# An antibody Fv against a DUF6527 family protein

The target is a DUF6527 family protein from Alphaproteobacteria, possibly a single domain of it: MRYQLTEIERFPAQIEPGVLYYSQEFKMCAHRCACGCGDVIQLPVDNQNYRITVGAKGVTLRPSIGNWNVCDAHYYITDGGVEWMPTWSAEQVAAGRAAEDARRDNYYARKATWSKRIKLWLVSLLSWFRRG

The starting Fv, with VH and VL each numbered sequentially: VH: QVQLQQSAAELARPGASVKMSCKASGYTSTRQAMHWIKQRPGQGLEWIGYINPNNGGAEYNQKFRDKTTLTADKSSSTAYMQLSSLTSEDSAVYYCARNARKRRSLAYWGQGTLVTVSA VL: QAVVTQESALTTSPGETVTLTCRSSTGAEILLFNPNWVQEKPDHLFTGLIGGYNNRAPGVPARFSGSLIGDKAALTITGAQTEDEAIYFCALVIFGLYVFGGGTKLTVL

Modelled complex:
């Protein structure tokens, strides 16, 4: 199984297997699970969440993806390929969930901050902040 | 075919813990996660989390992470949910639910377990 | 946190076609979030109807269908029956978390 990165403004009605879709507007990516179950996985993307990099050999997505609601899939996407991970222990799964919760919380916090900063910029010239 | 049978209603005092069960029967894969959902009167449905009985993997709604513990016994096809440090806010009906194979719908629901917390 | 929005109530008549809708507060295309439809009948009787926005669960009558309408997931009941009077919940999977809408009370008169 290989993935090709496709940047889009709007996600298509059909999420094609082997395509990693990225939206800069939503800071979100989506792909079909590498195991072939057909589940659509959507992940928050920024420097504090999932990160997408593109090298000469293809797209890399970090950290790993776990799809335990639907299947037992656990993998990295590396240079367009799938690197399957061994089964995690219950303790390792718990640690990974805490990290994932933190990434989701940061995503919502960053969106709220952007909305607040845009409002301030549009109605006031007095309170510009560093990007942050 | 698929049936989810939940344990009997619980009456508990504040500060206590309760543990309820959900037993699956029928011809379904054990790879499907068992979901747990809370319903308080007038509050609609709240998703608590799921447990994958095959590998013990679980995902929690952050609101419930410190309140709930999800476990499963693959050999008996039974999932468990424990509620700790009970308060009146925990008085609700709790459902287990499971996806239909290849459909990703929460197709099959248990009959619910009523938890009543009273001083 | 993401919010899932549904109509609070709808009224229809036997034999009519009615459509319930579901949207997310994210603004992203709803199909990403694996829309589910769940029916609650009296005495806490829950039945899953639709998953993956358009896949009927086993045993669900053909009059129930799922679709996408713009940025919304839709549940259509074609030829509503009196026994379809129920509360219908939408659930979306957003970053791995299931989020329920507030439910739509459907009255069939």
């Amino acid at each position: 199984m290989r993935y090709q990165l496709t940047e889009i403004e709007r996600f298509p009605a059909q999420i094609e297997p082997g395509v990693l879709y990225y939206s800069q507007e939503f800071k979100m990516c989506a792909h079909r699970c590498a195991c072939g179950c057909g589940d659509v996985i959507q992940l928050p993307v920024d420097n504090q969440n999932y990160r997408i990099t593109v090298g000469a050999k293809g797209v890399t997505l970090r950290p790993s993806i776990g799809n335990w609601n639907v299947c037992d899939a656990h993998y990295y996407i590396t240079d367009g390929g799938v690197e399957w991970m061994p089964t995690w222990s219950a303790e390792q799964v718990a640690a990974g969930r805490a990290a994932e919760d933190a990434r989701r919380d940061n995503y919502y916090a960053r969106k709220a901050t952007w909305s607040k900063r845009i409002k301030l910029w549009l109605v006031s010239l007095l309170s510009w902040f560093r990007r942050g | 075919q698929v049936q989810l049978q939940q344990s009997a209603a619980e009456l508990a005092r504040p500060g206590a813990s309760v543990k309820m069960s959900c037993k699956a029967s029928g011809y379904t894969s054990t790879r499907q996660a068992m979901h747990w959902i809370k319903q308080r009167p007038g509050q609609g449905l709240e998703w608590i989390g799921y447990i994958n009985p095959n590998n013990g993997g679980a995902e929690y709604n952050q609101k419930f992470r410190d309140k709930t513990t999800l476990t499963a016994d693959k050999s008996s096809s039974t999932a468990y949910m424990q509620l700790s440090s009970l308060t009146s806010e925990d008085s609700a009906v709790y459902y287990c639910a499971r996806n239909a194979r290849k459909r990703r719908s929460l197709a099959y629901w248990g009959q619910g377990t009523l938890v009543t917390v009273s001083a | 946190q993401a919010v899932v929005t549904q109509e609070s109530a709808l009224t229809t008549s036997p034999g009519e076609t009615v459509t319930l809708t579901c949207r997310s507060s994210t603004g992203a295309e709803i199909l990403l979030f694996n829309p589910n439809w769940v029916q609650e009948k009296p005495d806490h009787l829950f039945t899953g109807l639709i998953g993956g926005y358009n896949n009927r669960a086993p045993g669900v009558p053909a009059r129930f269908s799922g679709s996408l309408i713009g940025d919304k997931a839709a549940l259509t009941i074609t030829g509503a029956q009196t026994e379809d009077e129920a509360i219908y919940f939408c659930a979306l999977v957003i970053f791995g978390l299931y989020v329920f809408g507030g439910g739509t009370k459907l009255t069939v008169l």

All structures and binding outcomes here are computed predictions, and none comes from an experiment.

## CDR-H3 and CDR-H1

The first variant is VH K102->G, at a CDR-H3 lysine with no stable contact to the target. The mutation is predicted to impair binding severely. The variant has no reliably modelled pose, and lost side-chain contacts cannot explain that. Glycine may make the loop too flexible to hold its shape.

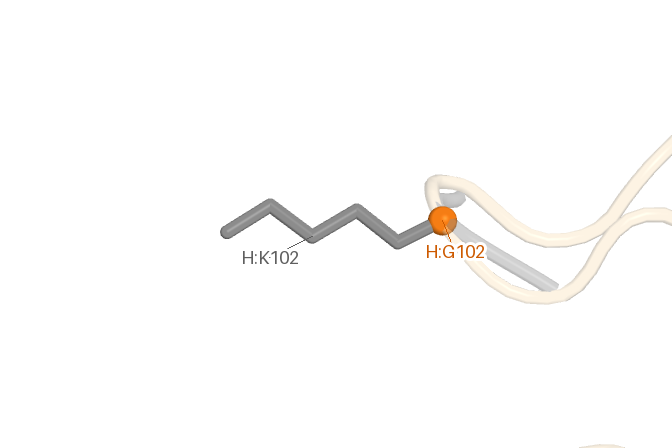
VH K102->G overlaid on the parent's pose, with the old side chain gray and the new one orange; target residues, blue in the close-ups, are too distant to appear here. Here and below, any dashes link polar atoms that lie close in one sampled model; some don't hold up in repeat predictions, and the text doesn't count them.

VH H35->N changes a CDR-H1 histidine that hydrogen-bonds to target N69. The modelled interface improves, and this variant becomes the parent sequence. Asparagine keeps the bond, while VL Y98 loses its own bond to N69. The contacts offer no clear explanation, though the smaller amide may fit more comfortably beside N69.

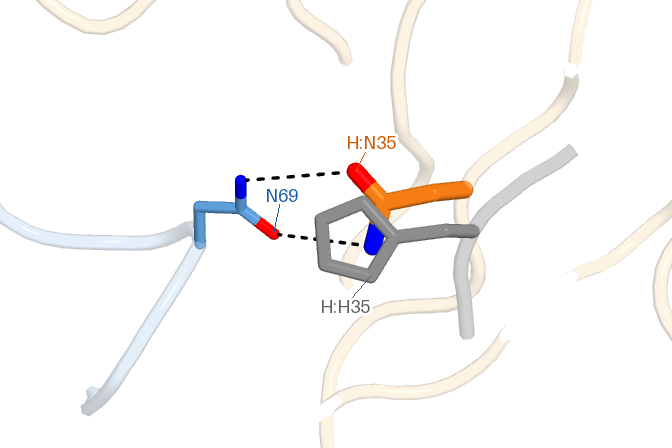
VH H35->N with target N69.

VH K102->G is now made in the new parent, where the lysine grazes target C37 and V70. The modelled interface deteriorates sharply. Glycine grazes the same two residues, and VH R31 even gains a salt bridge to target D72. As before, an effect on loop conformation seems more plausible than a lost interaction.

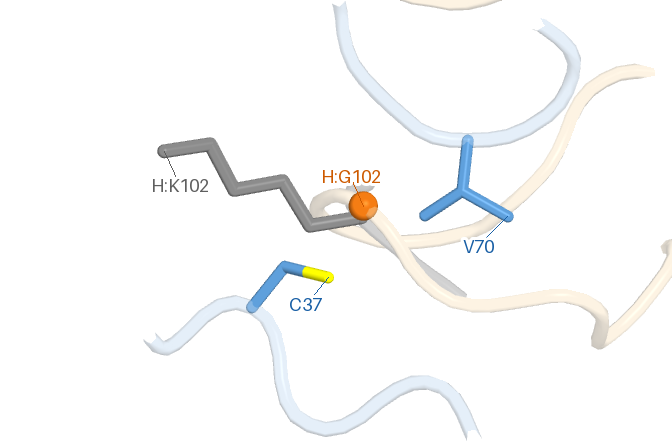
VH K102->G with target C37 and V70.

## CDR-H2 and the target loop at W68 and N69

Next comes VH Y50->H + A58->P + R103->M. In CDR-H2, Y50 packs against target W68 and N69, and A58 brushes target V93 and R97. R103, in CDR-H3, just reaches target V70. Together the mutations are predicted to impair binding greatly. H50 hydrogen-bonds to N69 but no longer packs on W68, P58 only brushes R97, and M103 has no lasting contact. The pose moves, and VH N35 loses its bond to N69. Losing the tyrosine is a plausible cause, but this variant cannot separate the three changes.

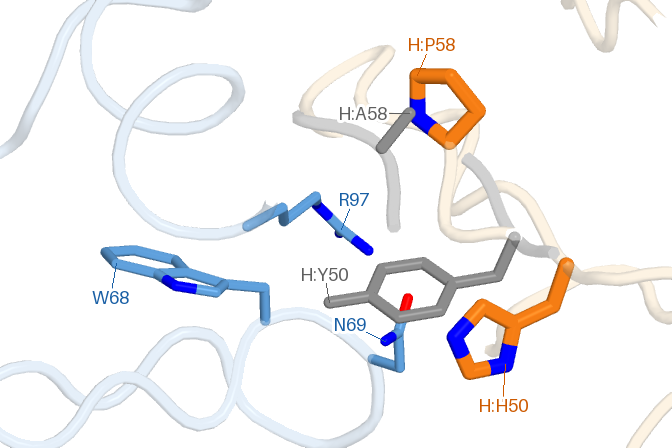
VH Y50->H + A58->P with target W68, N69 and R97.

VH Y50->R changes only the tyrosine that lies against target W68 and N69. Here too the modelled interface deteriorates badly. Arginine packs on N69 and hydrogen-bonds to it, yet gives up W68. As the binder shifts, VH A33 and N35 lose N69, and VH N52 loses its bond to the W68 backbone. The broad, rigid tyrosine ring probably seats this loop in a way that a flexible, charged side chain cannot.

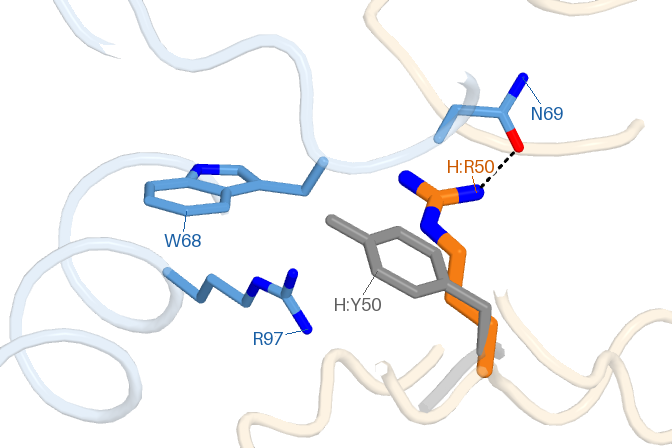
VH Y50->R with target W68, N69 and R97.

VH N55->D puts a negative charge where asparagine makes glancing contacts with target W68, T87 to A90, and V93. Predicted binding is essentially unchanged, so the parent stays. In a shifted pose, D55 packs on V93. VH N52 and N54 lose their hydrogen bonds to target D72, while VH R31 gains a salt bridge to it, so gains and losses may roughly cancel.

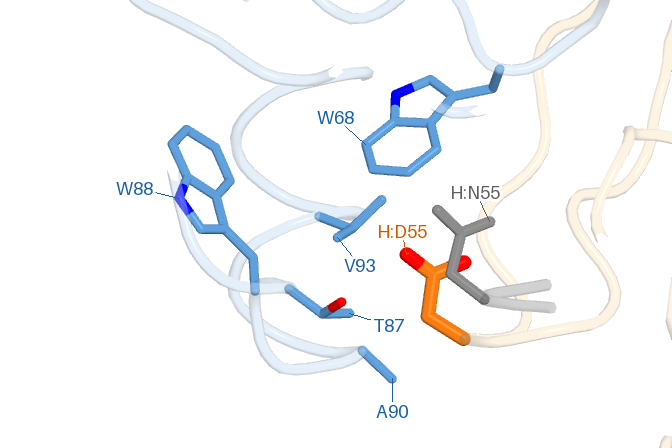
VH N55->D with target W68, T87, W88, A90 and V93.

VH Y50->I + VH N99->Y + VL E29->K spans both chains. Y50 rests on target W68 and N69, and N99 hydrogen-bonds to both the side chain and backbone of N69. E29 forms a salt bridge with target R10 and packs on F11. A large deterioration of the modelled interface follows. I50 keeps only N69, Y99 packs on target V70 without the hydrogen bonds, and K29 trades the salt bridge for a bond to the F11 backbone. VH A33 and N35 also lose N69. Dismantling the network around N69 probably contributes, although the charge reversal may too.

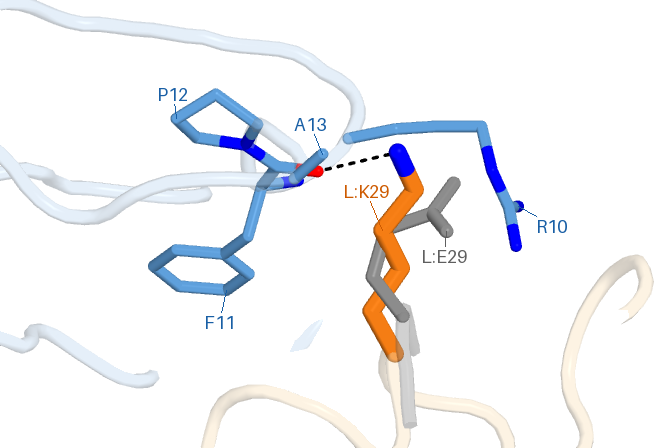
VL E29->K with target R10, F11, P12 and A13.

## CDR-H3 and CDR-L1

VH R104->Y replaces an arginine that packs on target D39 and V70, forms a salt bridge with D39 and hydrogen-bonds to N67. This mutation is predicted to impair binding. Tyrosine keeps the packing and adds target N69, but makes neither polar interaction, and VH N99 loses its bond to the N69 backbone. A neutral ring apparently cannot replace a positive charge beside this aspartate.

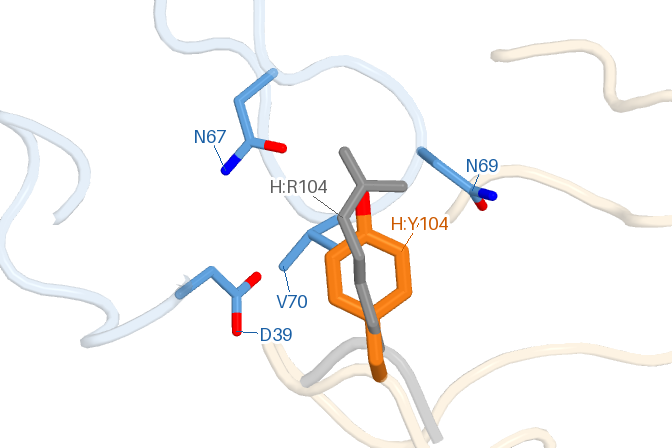
VH R104->Y with target D39, N67, N69 and V70.

In VH N99->K + VL A28->G + VL L31->Y, the old asparagine hydrogen-bonds to target N69, while A28 and L31 pack on target F26 and A13, respectively. The modelled interface deteriorates. K99 merely grazes target V70, and G28 hardly reaches F26. Y31 does gain contacts, packing along target F11 to A13 and bonding to the F11 backbone. The losses at N69 and F26 may outweigh that gain, but no mutation can be judged separately.

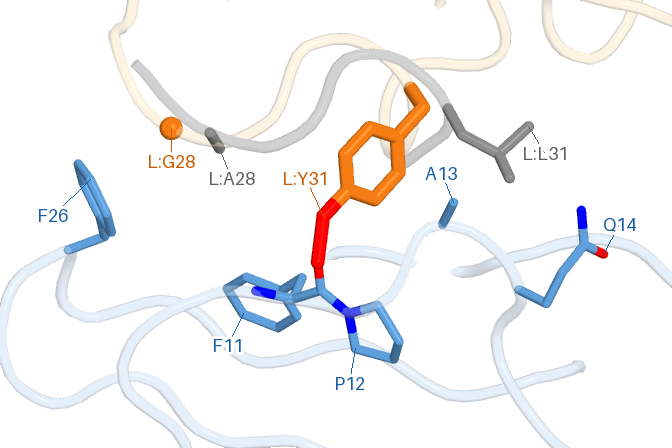
VL L31->Y + A28->G with target F11, P12, A13, Q14 and F26.

VL L31->A shortens the CDR-L1 leucine that sits against target A13. It is predicted to improve binding and is carried into the parent sequence. Alanine still packs on A13, VL E29 now does too, and VL Y53 gains a hydrogen bond to target Q14. Removing bulk may let the neighbouring residues settle closer to this target loop.

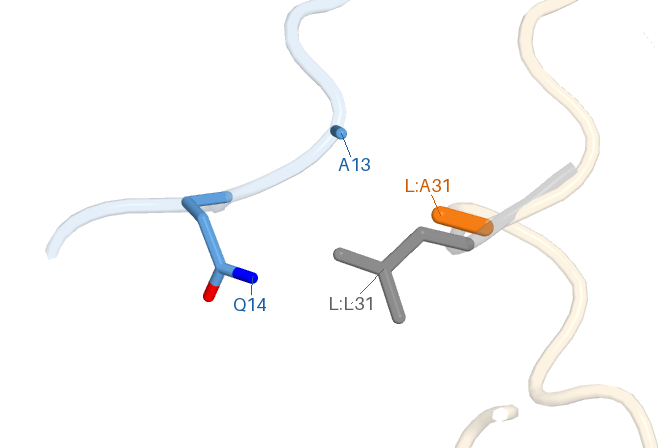
VL L31->A with target A13 and Q14.

## The VH and VL loops around W68 and N69

VH N35->Y + VH Y50->S + VL L97->K alters three loops. N35 hydrogen-bonds to target N69, Y50 packs on W68 and N69, and L97, in CDR-L3, packs on target R104. The combination is predicted to impair binding. The pose changes, Y35 scarcely contacts N69, and S50 bonds to N69 without covering W68. K97 gains a salt bridge to target D101 but sits near the like charge of target R104. Every replacement of Y50 loses the W68 packing, which suggests a shared cause, although the other two mutations may also matter.

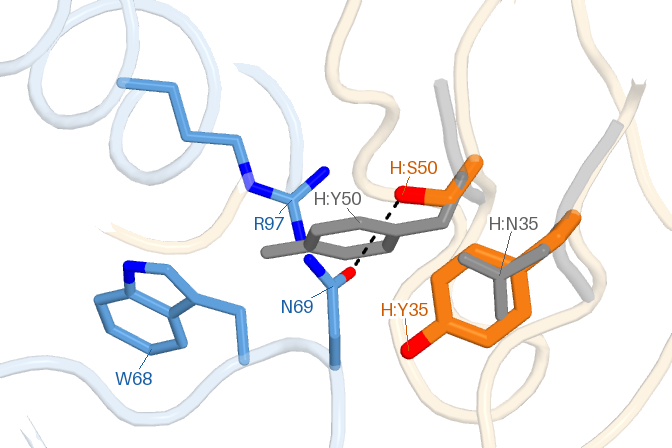
VH Y50->S + N35->Y with target W68, N69 and R97.

VH N55->Q + VH G57->I + VL A28->M enlarges three residues. N55 lightly contacts target W68, A90 and V93, G57 brushes V93, and A28 packs on target F26. The modelled interface improves, and all three mutations enter the parent sequence. In a shifted pose, Q55 and I57 both pack on W68, while VL M28 spreads across target F11, F26 and M28. VL N34 gains packing and a hydrogen bond at target V40, though VL A31 leaves A13 and VH R104 loses its bond to N67. Fuller coverage of two hydrophobic patches is a likely reason, with the credit belonging to the set.

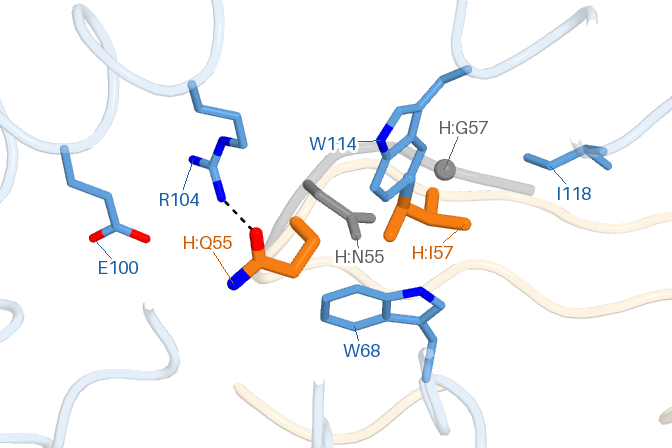
VH N55->Q + G57->I, with the old binder overlaid on the new pose, and target W68, E100, R104, W114 and I118.

VL L97->I swaps isomers at a position that has no persistent target contact in this parent. Predicted binding holds about level, and the parent is retained. The pose shifts, but isoleucine also finds no regular partner, which probably explains why the change matters little.

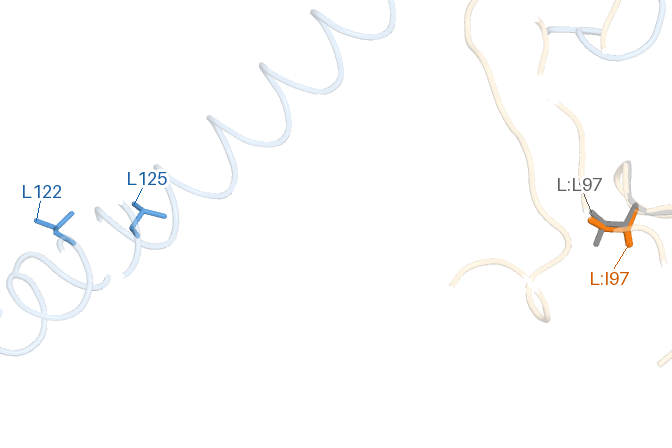
VL L97->I with target L122 and L125.

In VH A33->G + E59->L + N99->S, the old A33 packs on target N69 and N99 hydrogen-bonds to it, whereas E59 now has no consistent contact. The modelled interface deteriorates greatly. Neither G33 nor S99 holds a target contact, and L59 only skims N69 and R97. As the pose moves, VH N35 loses N69, and VH Y50 and Q55 lose W68. Shortening two side chains around N69 plausibly loosens the whole site, though neither change is isolated.

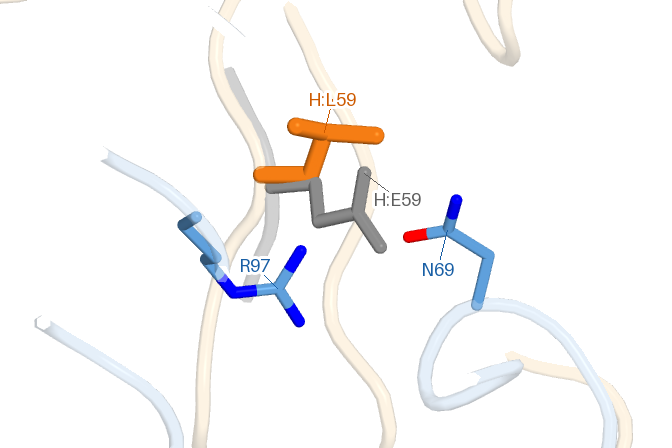
VH E59->L, with the old binder overlaid on the new pose, and target N69 and R97.

## What the target wants from a binder

The best design carries VH H35->N + N55->Q + G57->I and VL A28->M + L31->A. It is predicted to bind far better than the starting Fv, and its interface is modelled with confidence.

Its sequence is: VH: QVQLQQSAAELARPGASVKMSCKASGYTSTRQAMNWIKQRPGQGLEWIGYINPNQGIAEYNQKFRDKTTLTADKSSSTAYMQLSSLTSEDSAVYYCARNARKRRSLAYWGQGTLVTVSA VL: QAVVTQESALTTSPGETVTLTCRSSTGMEIALFNPNWVQEKPDHLFTGLIGGYNNRAPGVPARFSGSLIGDKAALTITGAQTEDEAIYFCALVIFGLYVFGGGTKLTVL

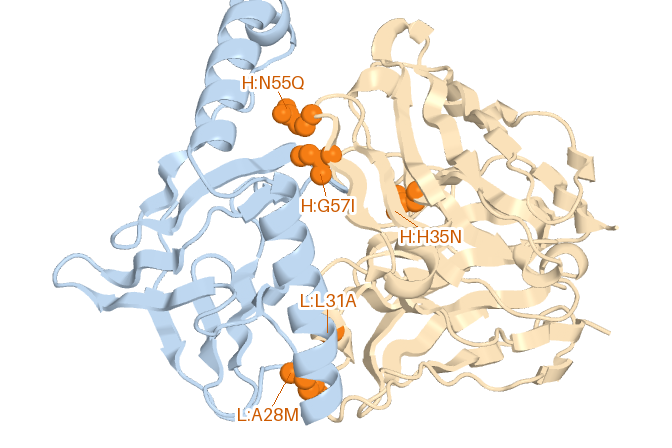
The whole final complex, with the target pale blue, the binder pale orange and the side chains that differ from the start as orange spheres.

The predictions favor a close fit around target W68 and N69. VH N35 and N99 offer compact amides for hydrogen bonds to N69, and VH A33 packs beside it. The aromatic ring of VH Y50 covers both target residues. VH N52 bonds to the W68 backbone and to target D72, while the longer side chains of VH Q55 and I57 add packing on W68. Nearby, target D39 favors a positive partner, VH R104.

On the VL side, the models favor alanine over leucine at position 31 and, as part of a combined change, a long hydrophobic residue at position 28 against target F11, F26 and M28. VL L32, F33, V93 and F95 gather around target Q42 through packing and backbone hydrogen bonds, although no variant tests them.

The predictions argue against replacing VH Y50, removing the charge at VH R104, disturbing several partners of target N69 at once, or putting glycine at VH 102, where lysine matters despite making little contact.